A glutamate on one of the target's helices lies at the heart of this binding site, where a tyrosine, an asparagine and an arginine of the starting binder all meet it. The target is a helix-turn-helix domain containing protein from Staphylococcus, and the binder is a 116-residue nanobody (VHH).

Target sequence: MIKNLADFTEEERQKAMERYYILEPYFKKLKSVRGVSESAKVPNRKLYNWISRYKNDGLVGLIDKTRKDRNRIKIEESTIKFVQNEYFSNRGISIASIHRKTKQWCNNNTLSEPSYYQVYNIIK

Starting nanobody: QLQLVESGGGLVQAGGSLRLSCTASGSAYAMGWFRQGPGKEREFVAYININIDRTYYADSVKGRFTISRDNAKNTLYLQMNSLKSEDTAVYYCAARLDVDGRYDVWGKGTRVTVSS

Structure prediction before any mutation:
């Protein structure tokens, strides 16, 4: 089910429009992705992600997910791999136990600690 | 670190005009104005993306308000024309520090009262 633009706040819609206008020189073939990245100060990887989302869903694809959803995406890839390995290597291990182990592992590796909810979402 | 100081609020008659200013102590990715009326939630008014020099407005203020900035003075302006009683609010200057950030830096606000 694809949500209509009217289902989002004015602020969410305006932020999606901002992303569109950042990408517009690329869509008009006036700048490469690198050219947009330099002029708009947006990392290349983010621009490619937005382009893909726009191709799939149009402007609705450019609307940010909730803060809760974005927090899942900000976890270091190495932390995600650690969580997954603990879950699949240890039959019956609780999410609480994985969370405790992951926090300790992150502290030992100078990485940001995930929340319990972030660990839960990596596994489910 | 980044600090925002608003000025220019006051009492004005309906149909009148007022210009708000916001001086920033440093740079931001986007700067804007929000407002909170009596008994209401804070709402978006207008903002500018500094890197692509584009402006954005709430539907309620389009055609009446103009956001602008002076790079040399590091100052954001909100020109408010054709003011209505429903524009009565505390107006806040706010800044985003990157393209994906939320507005995390806020001024103390400046009060605008529009009398009938």
């Amino acid at each position: 089910m694809i949500k209509n633009l009217a289902d989002f706040t004015e602020e969410e819609r305006q932020k999606a429009m901002e992303r569109y206008y950042i990408l517009e020189p690329y869509f008009k073939k006036l700048k490469s992705v690198r050219g947009v990245s330099e002029s708009a100060k947006v990392p290349n990887r983010k621009l490619y992600n937005w382009i893909s989302r726009y191709k799939n869903d149009g402007l609705v694809g450019l609307i940010d997910k909730t803060r809760k959803d974005r927090n899942r995406i900000k976890i270091e890839e190495s932390t995600i791999k650690f969580v997954q390995n603990e879950y699949f290597s240890n039959r019956g291990i609780s999410i609480a136990s994985i969370h405790r182990k992951t926090k300790q592992w992150c502290n030992n590796n100078t990485l940001s600690e995930p929340s319990y909810y972030q660990v839960y979402n990596i596994i489910k | 670190q980044l600090q925002l100081v608003e000025s220019g609020g006051g009492l004005v008659q309906a149909g009148g005009s007022l210009r708000l200013s916001c001086t920033a102590s440093g740079s931001a990715y986007a700067m804007g104005w929000f407002r909170q009326g009596p008994g209401k939630e804070r709402e978006f008014v207008a903002y500018i993306n500094i890197n692509i020099d584009r402006t954005y407005y709430a539907d309620s203020v389009k055609g009446r308000f103009t956001i602008s900035r002076d790079n040399a003075k590091n100052t954001l302006y909100l020109q408010m024309n054709s003011l209505k009683s429903e524009d009565t609010a505390v107006y806040y200057c706010a800044a985003r520090l990157d393209v994906d950030g939320r507005y995390d830096v806020w001024g103390k606000g400046t009060r605008v009262t529009v009398s009938s």

Every structure and outcome here comes from computation, and none from measurement. Residues are numbered sequentially along each chain, not by an antibody scheme. Each mutant is built on the parent sequence, meaning the best design so far, and all swaps are in the binder.

## Mutant 1: D100L

Binder Asp100 forms salt bridges with target Arg19 and Lys46, and its backbone hydrogen-bonds to target Lys15. If you make D100L, predicted binding goes down sharply. The mutant cannot be placed reliably on the target, so its contacts are unknown. Leucine presumably leaves those basic side chains without a charge partner.

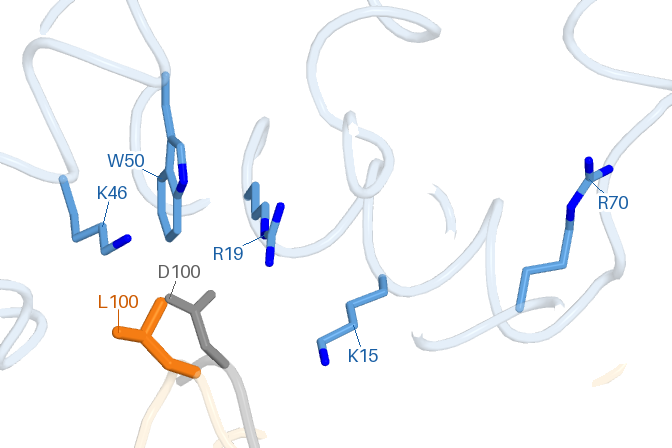
D100L beside target Lys15, Arg19 and Lys46, with the old side chain in gray, the new one in orange and target residues in blue. The close-ups each come from a single predicted structure, whose polar contacts are dashed; the text counts only contacts that most of the models share.

## Mutant 2: V99T

Binder Val99 rests against target Val42 and Trp50. With V99T in place, the binder is predicted to underperform the parent sequence. No dependable binding arrangement emerges. Threonine has nearly the shape of valine but trades a methyl for a hydroxyl, which probably suits this nonpolar patch poorly.

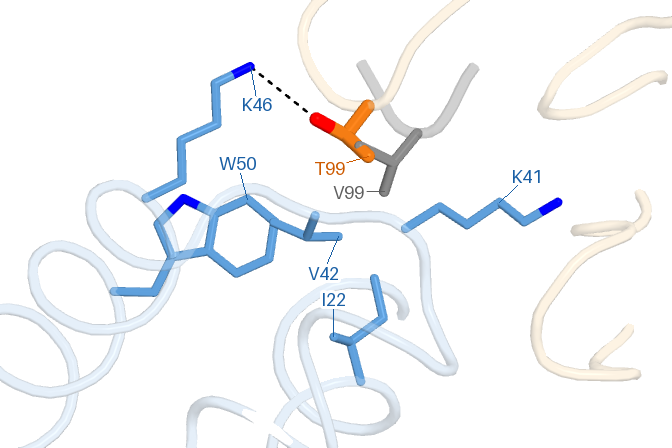
V99T near target Val42, Lys46 and Trp50.

## Mutant 3: V99L

This swap lengthens the same valine, which touches target Val42 and Trp50, while keeping it nonpolar. By the prediction, V99L probably impairs binding. The pose is again too uncertain for contacts to explain the result, but extra hydrophobicity alone seems insufficient here.

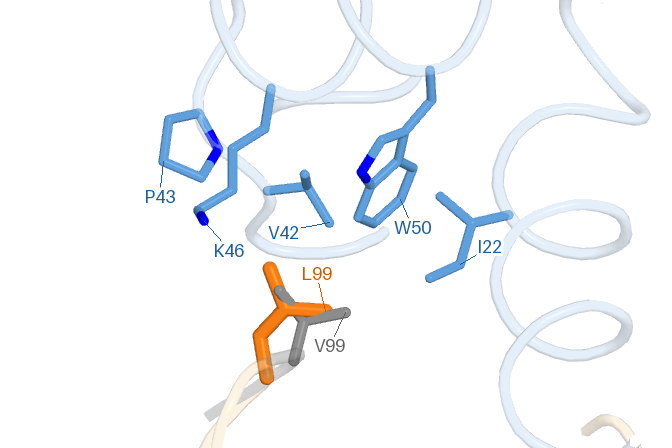
V99L near target Val42, Pro43 and Trp50.

## Mutant 4: R54W

Binder Arg54 touches only Tyr21 of the target. The computed effect of R54W on binding is positive, and this mutant becomes the parent sequence.

Trp54 lies across target Gln14, Met17, Glu18 and Tyr21. Binder Tyr47 gains a hydrogen bond to target Glu18, while binder Phe34 leaves target Glu11. Residues three or four apart share a face of a helix, and the broad indole ring likely covers this face better than a slender arginine.

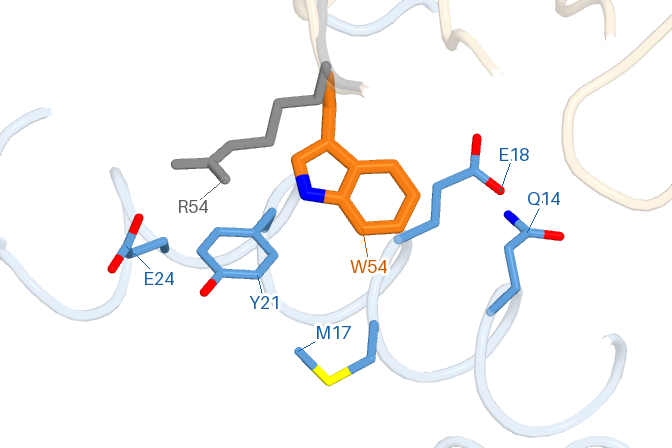
R54W with target Gln14, Met17, Glu18 and Tyr21.

## Mutant 5: G101S

Binder Gly101 only grazes target Lys15 in the current parent. As long as G101S is included, the binder is expected to outbind the parent sequence, so the swap is carried forward.

Ser101 has no consistent partner on the target. Hydrogen bonds from binder Tyr29 to target Ala40 and from binder Asp100 to target Lys15 disappear, and binder Arg96 no longer sits near the like-charged Lys15. The contacts do not clearly explain the gain, though reduced repulsion or a less flexible loop may contribute.

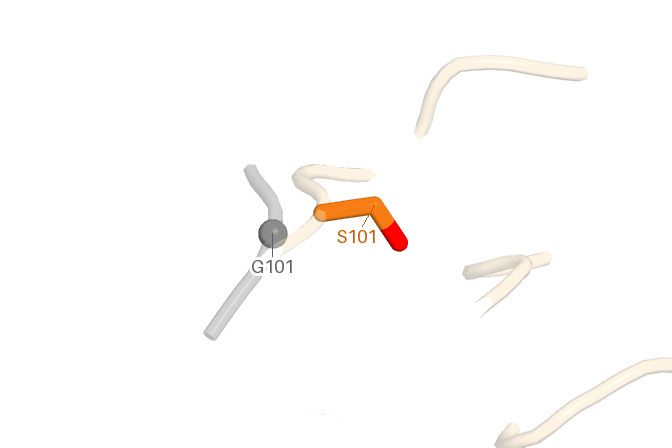
G101S, with no target residue close enough to be drawn.

## Mutant 6: V99T

Binder Val99 now touches target Lys46 as well as Val42 and Trp50. If you make V99T in this background, modelled binding goes down. Thr99 keeps target Val42 and Trp50, loses Lys46 and hydrogen-bonds through its backbone to Arg19, which also forms a salt bridge with binder Asp100. These polar gains apparently do not offset placing a hydroxyl against a nonpolar surface.

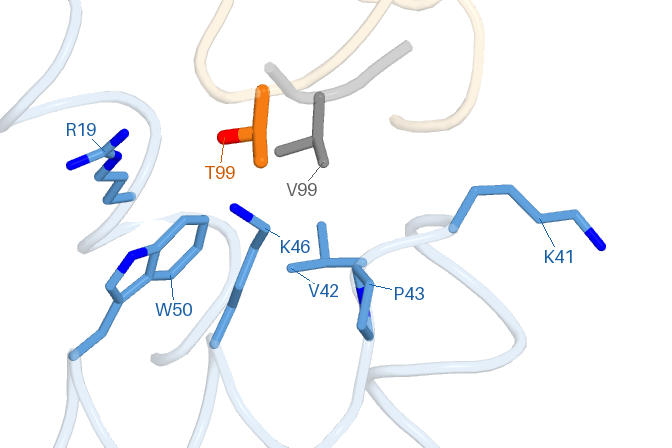
V99T among target Arg19, Val42, Lys46 and Trp50.

## Mutant 7: Y56K

Binder Tyr56 lies along target Glu10, Gln14 and Met17. With Y56K in place, the binder falls behind the parent sequence in the prediction. Lys56 touches only Gln14 and makes no salt bridge with Glu10. The ring's coverage is probably missed, and an acidic neighbor does not guarantee that a lysine will pair with it.

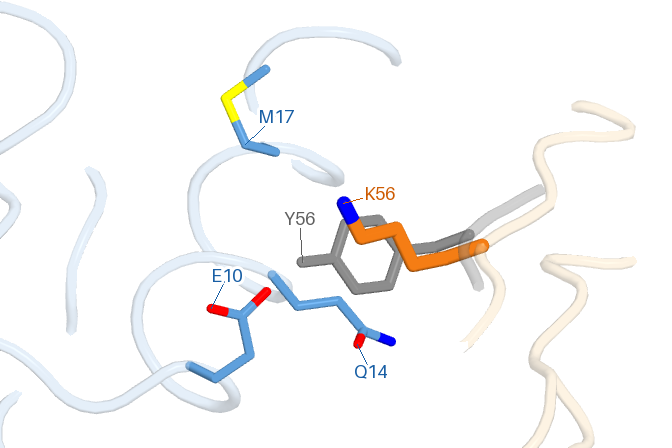
Y56K beside target Glu10, Gln14 and Met17.

## Mutant 8: N51P+V99W

Binder Asn51 touches target Ala40 and Lys41, while binder Val99 touches target Val42, Lys46 and Trp50. N51P+V99W probably improves binding, as computed, and both swaps join the parent sequence.

Pro51 keeps the same neighbors, and Trp99 adds target Pro43 to those of valine. Binder Tyr29 regains its hydrogen bond to target Ala40, while binder Asp100 loses its salt bridge with target Lys46. The indole may cover the patch more fully and proline may stiffen its loop, but neither swap can be credited alone.

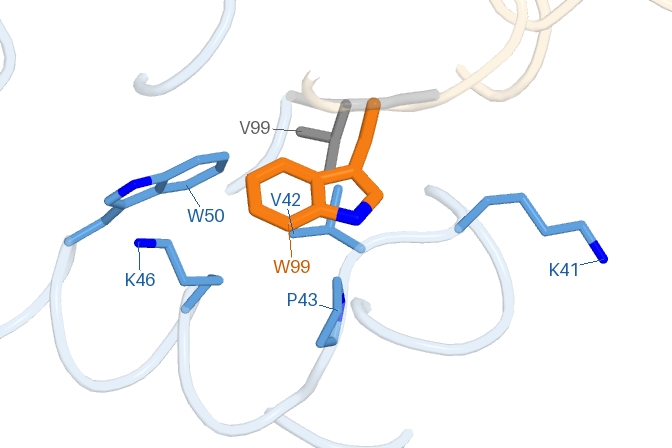
V99W with target Val42, Pro43, Lys46 and Trp50.

## Mutant 9: W54M

Binder Trp54 spans target Gln14, Met17, Glu18 and Tyr21. The predicted effect of W54M on binding is negative. Met54 reaches all of these except Gln14. Its long, flexible chain seems to replace only part of the flat surface that tryptophan offers.

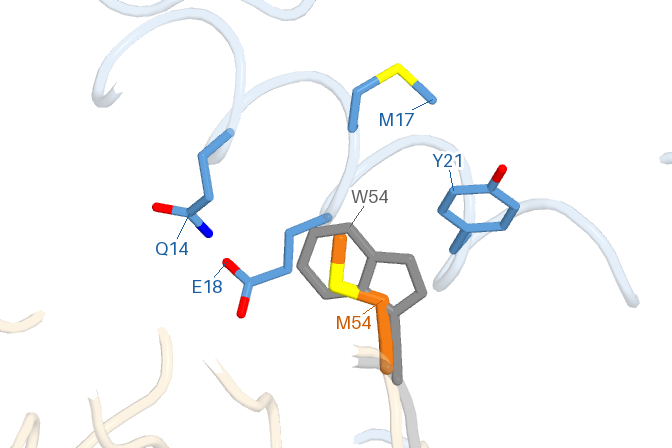
W54M against target Gln14, Met17, Glu18 and Tyr21.

## Mutant 10: W54I

Here a branched aliphatic side chain replaces the indole lying along the target helix from Gln14 to Tyr21. As long as W54I is included, the binder is expected to trail the parent sequence by a wide margin. Ile54 touches only Tyr21, and binder Tyr47 loses its hydrogen bond to target Glu18. Isoleucine is likely too short to span the helical turns.

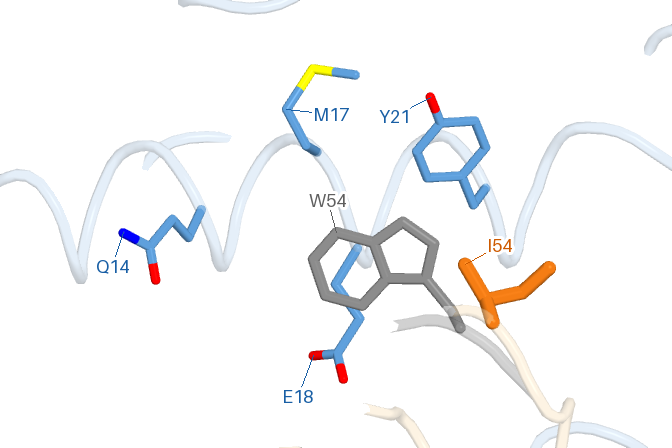
W54I beside target Gln14, Met17, Glu18 and Tyr21.

## Mutant 11: Y29N+W54R

Binder Tyr29 hydrogen-bonds to the backbone of target Ala40, and binder Trp54 covers the helix around target Glu18. If you make Y29N+W54R, predicted binding drops steeply. There is no trustworthy pose to inspect. Restoring arginine plausibly undoes the earlier gain and asparagine may not reach Ala40, but their shares cannot be separated.

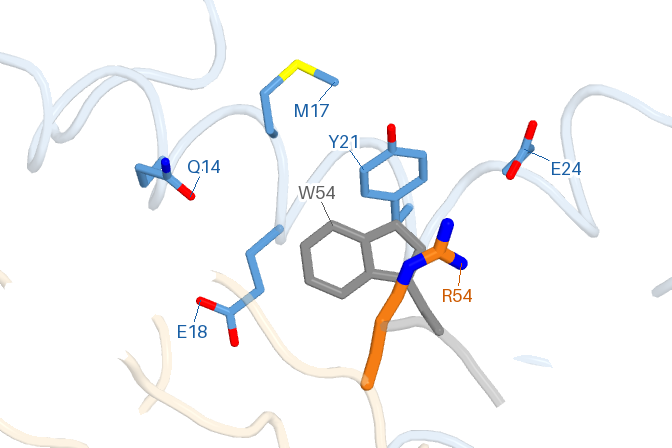
W54R near target Gln14, Met17, Glu18 and Tyr21.

## Mutant 12: Y29D

This time binder Tyr29, the hydrogen-bond partner of the target's Ala40 backbone, changes alone. With Y29D in place, the modelled binder greatly underperforms the parent sequence.

Asp29 forms a salt bridge with target Lys41, but the nanobody sits differently. Binder Trp99 leaves target Pro43 and picks up Glu18 and Ile22, while binder Asn49 loses its packing against Glu18. The new charge pair may come at the cost of the wider fit.

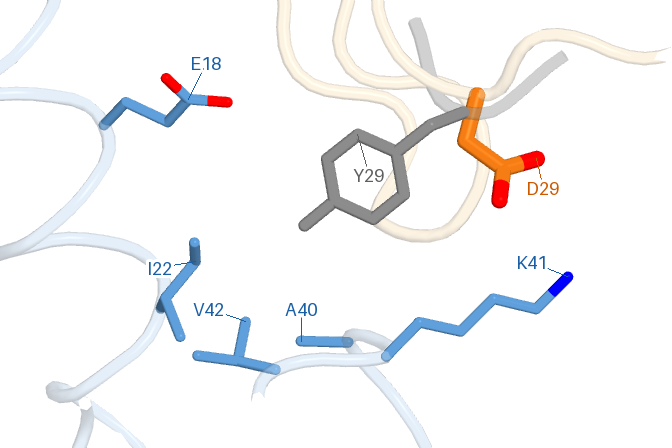
Y29D near target Ala40, Lys41 and Val42.

## Mutant 13: I52M+Y56N

Binder Ile52 nestles among target Tyr21, Ile22 and Ala40, and binder Tyr56 touches target Glu10 and Gln14. The prediction is that I52M+Y56N probably impairs binding severely.

The binder moves, with Met52 retaining only Ala40 and Asn56 just brushing Gln14. Binder Tyr47 and Trp54 both lose target Gln14. Two neighboring supports appear to weaken together, so neither swap takes the blame alone.

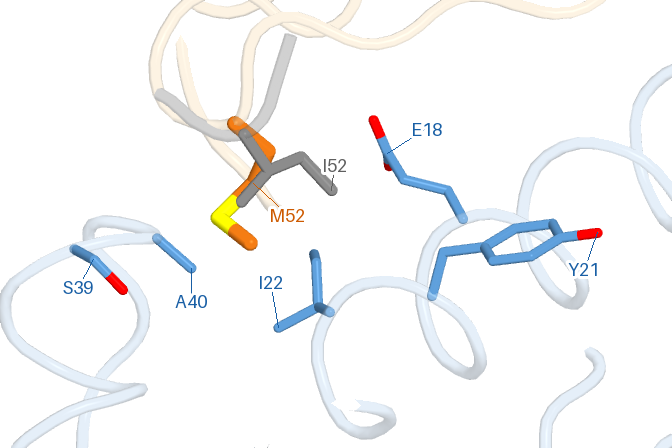
I52M among target Tyr21, Ile22 and Ala40.

## Mutant 14: W54L

Leucine replaces binder Trp54, whose ring meets target Gln14, Met17, Glu18 and Tyr21. The computed effect of W54L on binding is strongly negative. Like isoleucine, Leu54 keeps only Tyr21. Moving the branch point does not help, which suggests that reach is what both lack.

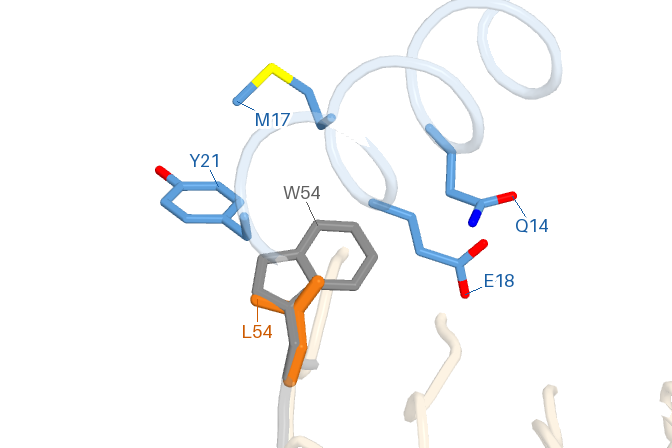
W54L with target Gln14, Met17, Glu18 and Tyr21.

## Mutant 15: W54I+W99V

Binder Trp54 covers the target helix from Gln14 to Tyr21, and binder Trp99 covers target Val42, Pro43, Lys46 and Trp50. As long as W54I+W99V is included, the binder is predicted to fall far short of the parent sequence.

Ile54 holds only Tyr21, and Val99 gives up Pro43. W54I already causes a large drop by itself, so this pair says little about the separate worth of Trp99.

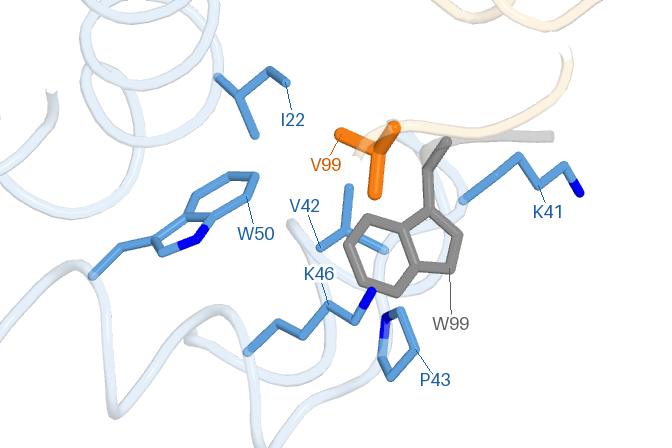
W99V beside target Val42, Pro43, Lys46 and Trp50.

## Mutant 16: P51L+Y56N

Binder Pro51 sits against target Ala40 and Lys41, and binder Tyr56 against target Glu10 and Gln14. If you make P51L+Y56N, computed binding goes down.

Leu51 keeps proline's neighbors and Asn56 hydrogen-bonds to Gln14, but the binder changes position and its Ile52 loses target Ala40. Losing either the aromatic ring or proline's rigidity could be responsible.

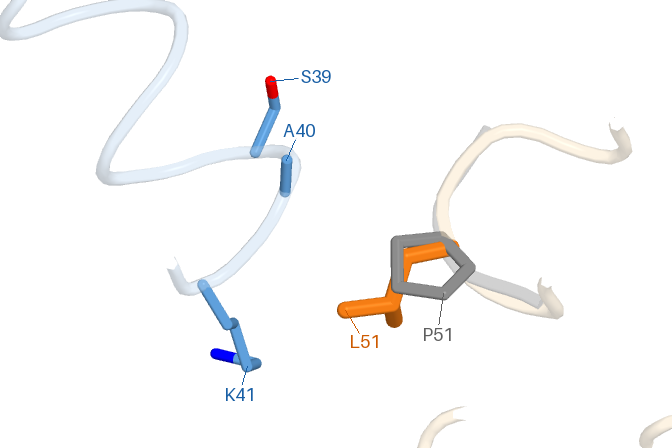
P51L near target Ser39, Ala40 and Lys41, with the old binder laid onto the new pose.

## Mutant 17: W54N

A small amide replaces the binder's indole over target Gln14, Met17, Glu18 and Tyr21. With W54N in place, the binder is predicted to do far worse than the parent sequence. Asn54 scarcely reaches Tyr21, and the hydrogen bond from binder Tyr47 to target Glu18 is lost. Asparagine likely has neither the length nor the nonpolar area for this surface.

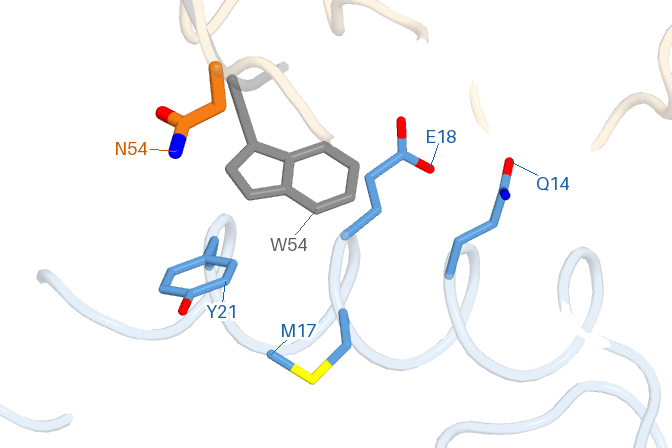
W54N near target Gln14, Met17, Glu18 and Tyr21.

## Mutant 18: I52F

Binder Ile52 occupies the space between target Tyr21, Ile22 and Ala40. As modelled, I52F probably weakens binding a great deal.

Phe52 keeps those neighbors and adds target Ser39, yet binder Pro51 loses target Ala40 and Lys41, and binder Tyr56 loses target Glu10. The larger ring may prop its loop away from the target, gaining contact at its neighbors' expense.

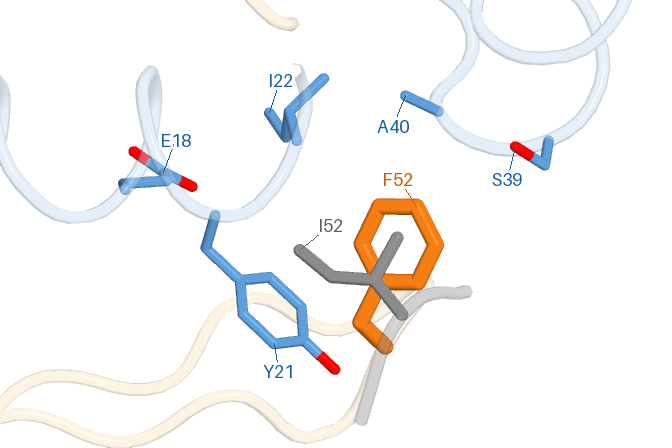
I52F among target Tyr21, Ile22, Ser39 and Ala40.

## What the predictions favor

The best design is mutant 8, which carries N51P+R54W+V99W+G101S and is predicted to bind far better than the starting nanobody.

Final sequence: QLQLVESGGGLVQAGGSLRLSCTASGSAYAMGWFRQGPGKEREFVAYINIPIDWTYYADSVKGRFTISRDNAKNTLYLQMNSLKSEDTAVYYCAARLDWDSRYDVWGKGTRVTVSS

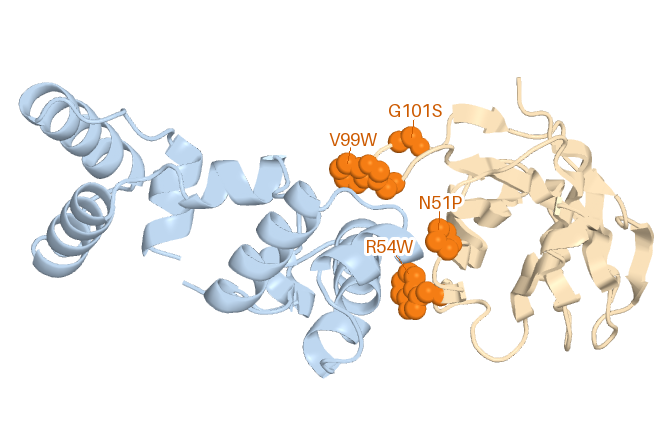
The whole final complex, with the target in pale blue, the binder in pale orange and the side chains that differ from the start as orange spheres.

The clearest preference is for a broad aromatic side chain at binder position 54, across target Gln14, Met17, Glu18 and Tyr21. Tryptophan leads, methionine and arginine do worse, and isoleucine, leucine and asparagine do far worse. Alongside it, binder Tyr47, Asn49 and Arg96 surround target Glu18 with hydrogen bonds and a salt bridge, although no swap tests them.

The predictions also favor keeping binder Tyr29 for the target's Ala40 backbone, binder Tyr56 along target Glu10 and Gln14, and the binder's compact Ile52 between target Tyr21, Ile22 and Ala40. Binder Trp99, on the patch around target Val42 and Trp50, is favored jointly with binder Pro51, whereas threonine and leucine at 99 both trail valine. The binder's Ser101 seems to help indirectly. Its Asp100 is strongly preferred to leucine in the starting design, though the salt bridges are absent from the final one.

The changes to avoid, by these predictions, are shrinking the aromatic residues at binder positions 29, 54 and 56, crowding position 52, and trading a well-seated ring for a charge, even when that charge finds a partner.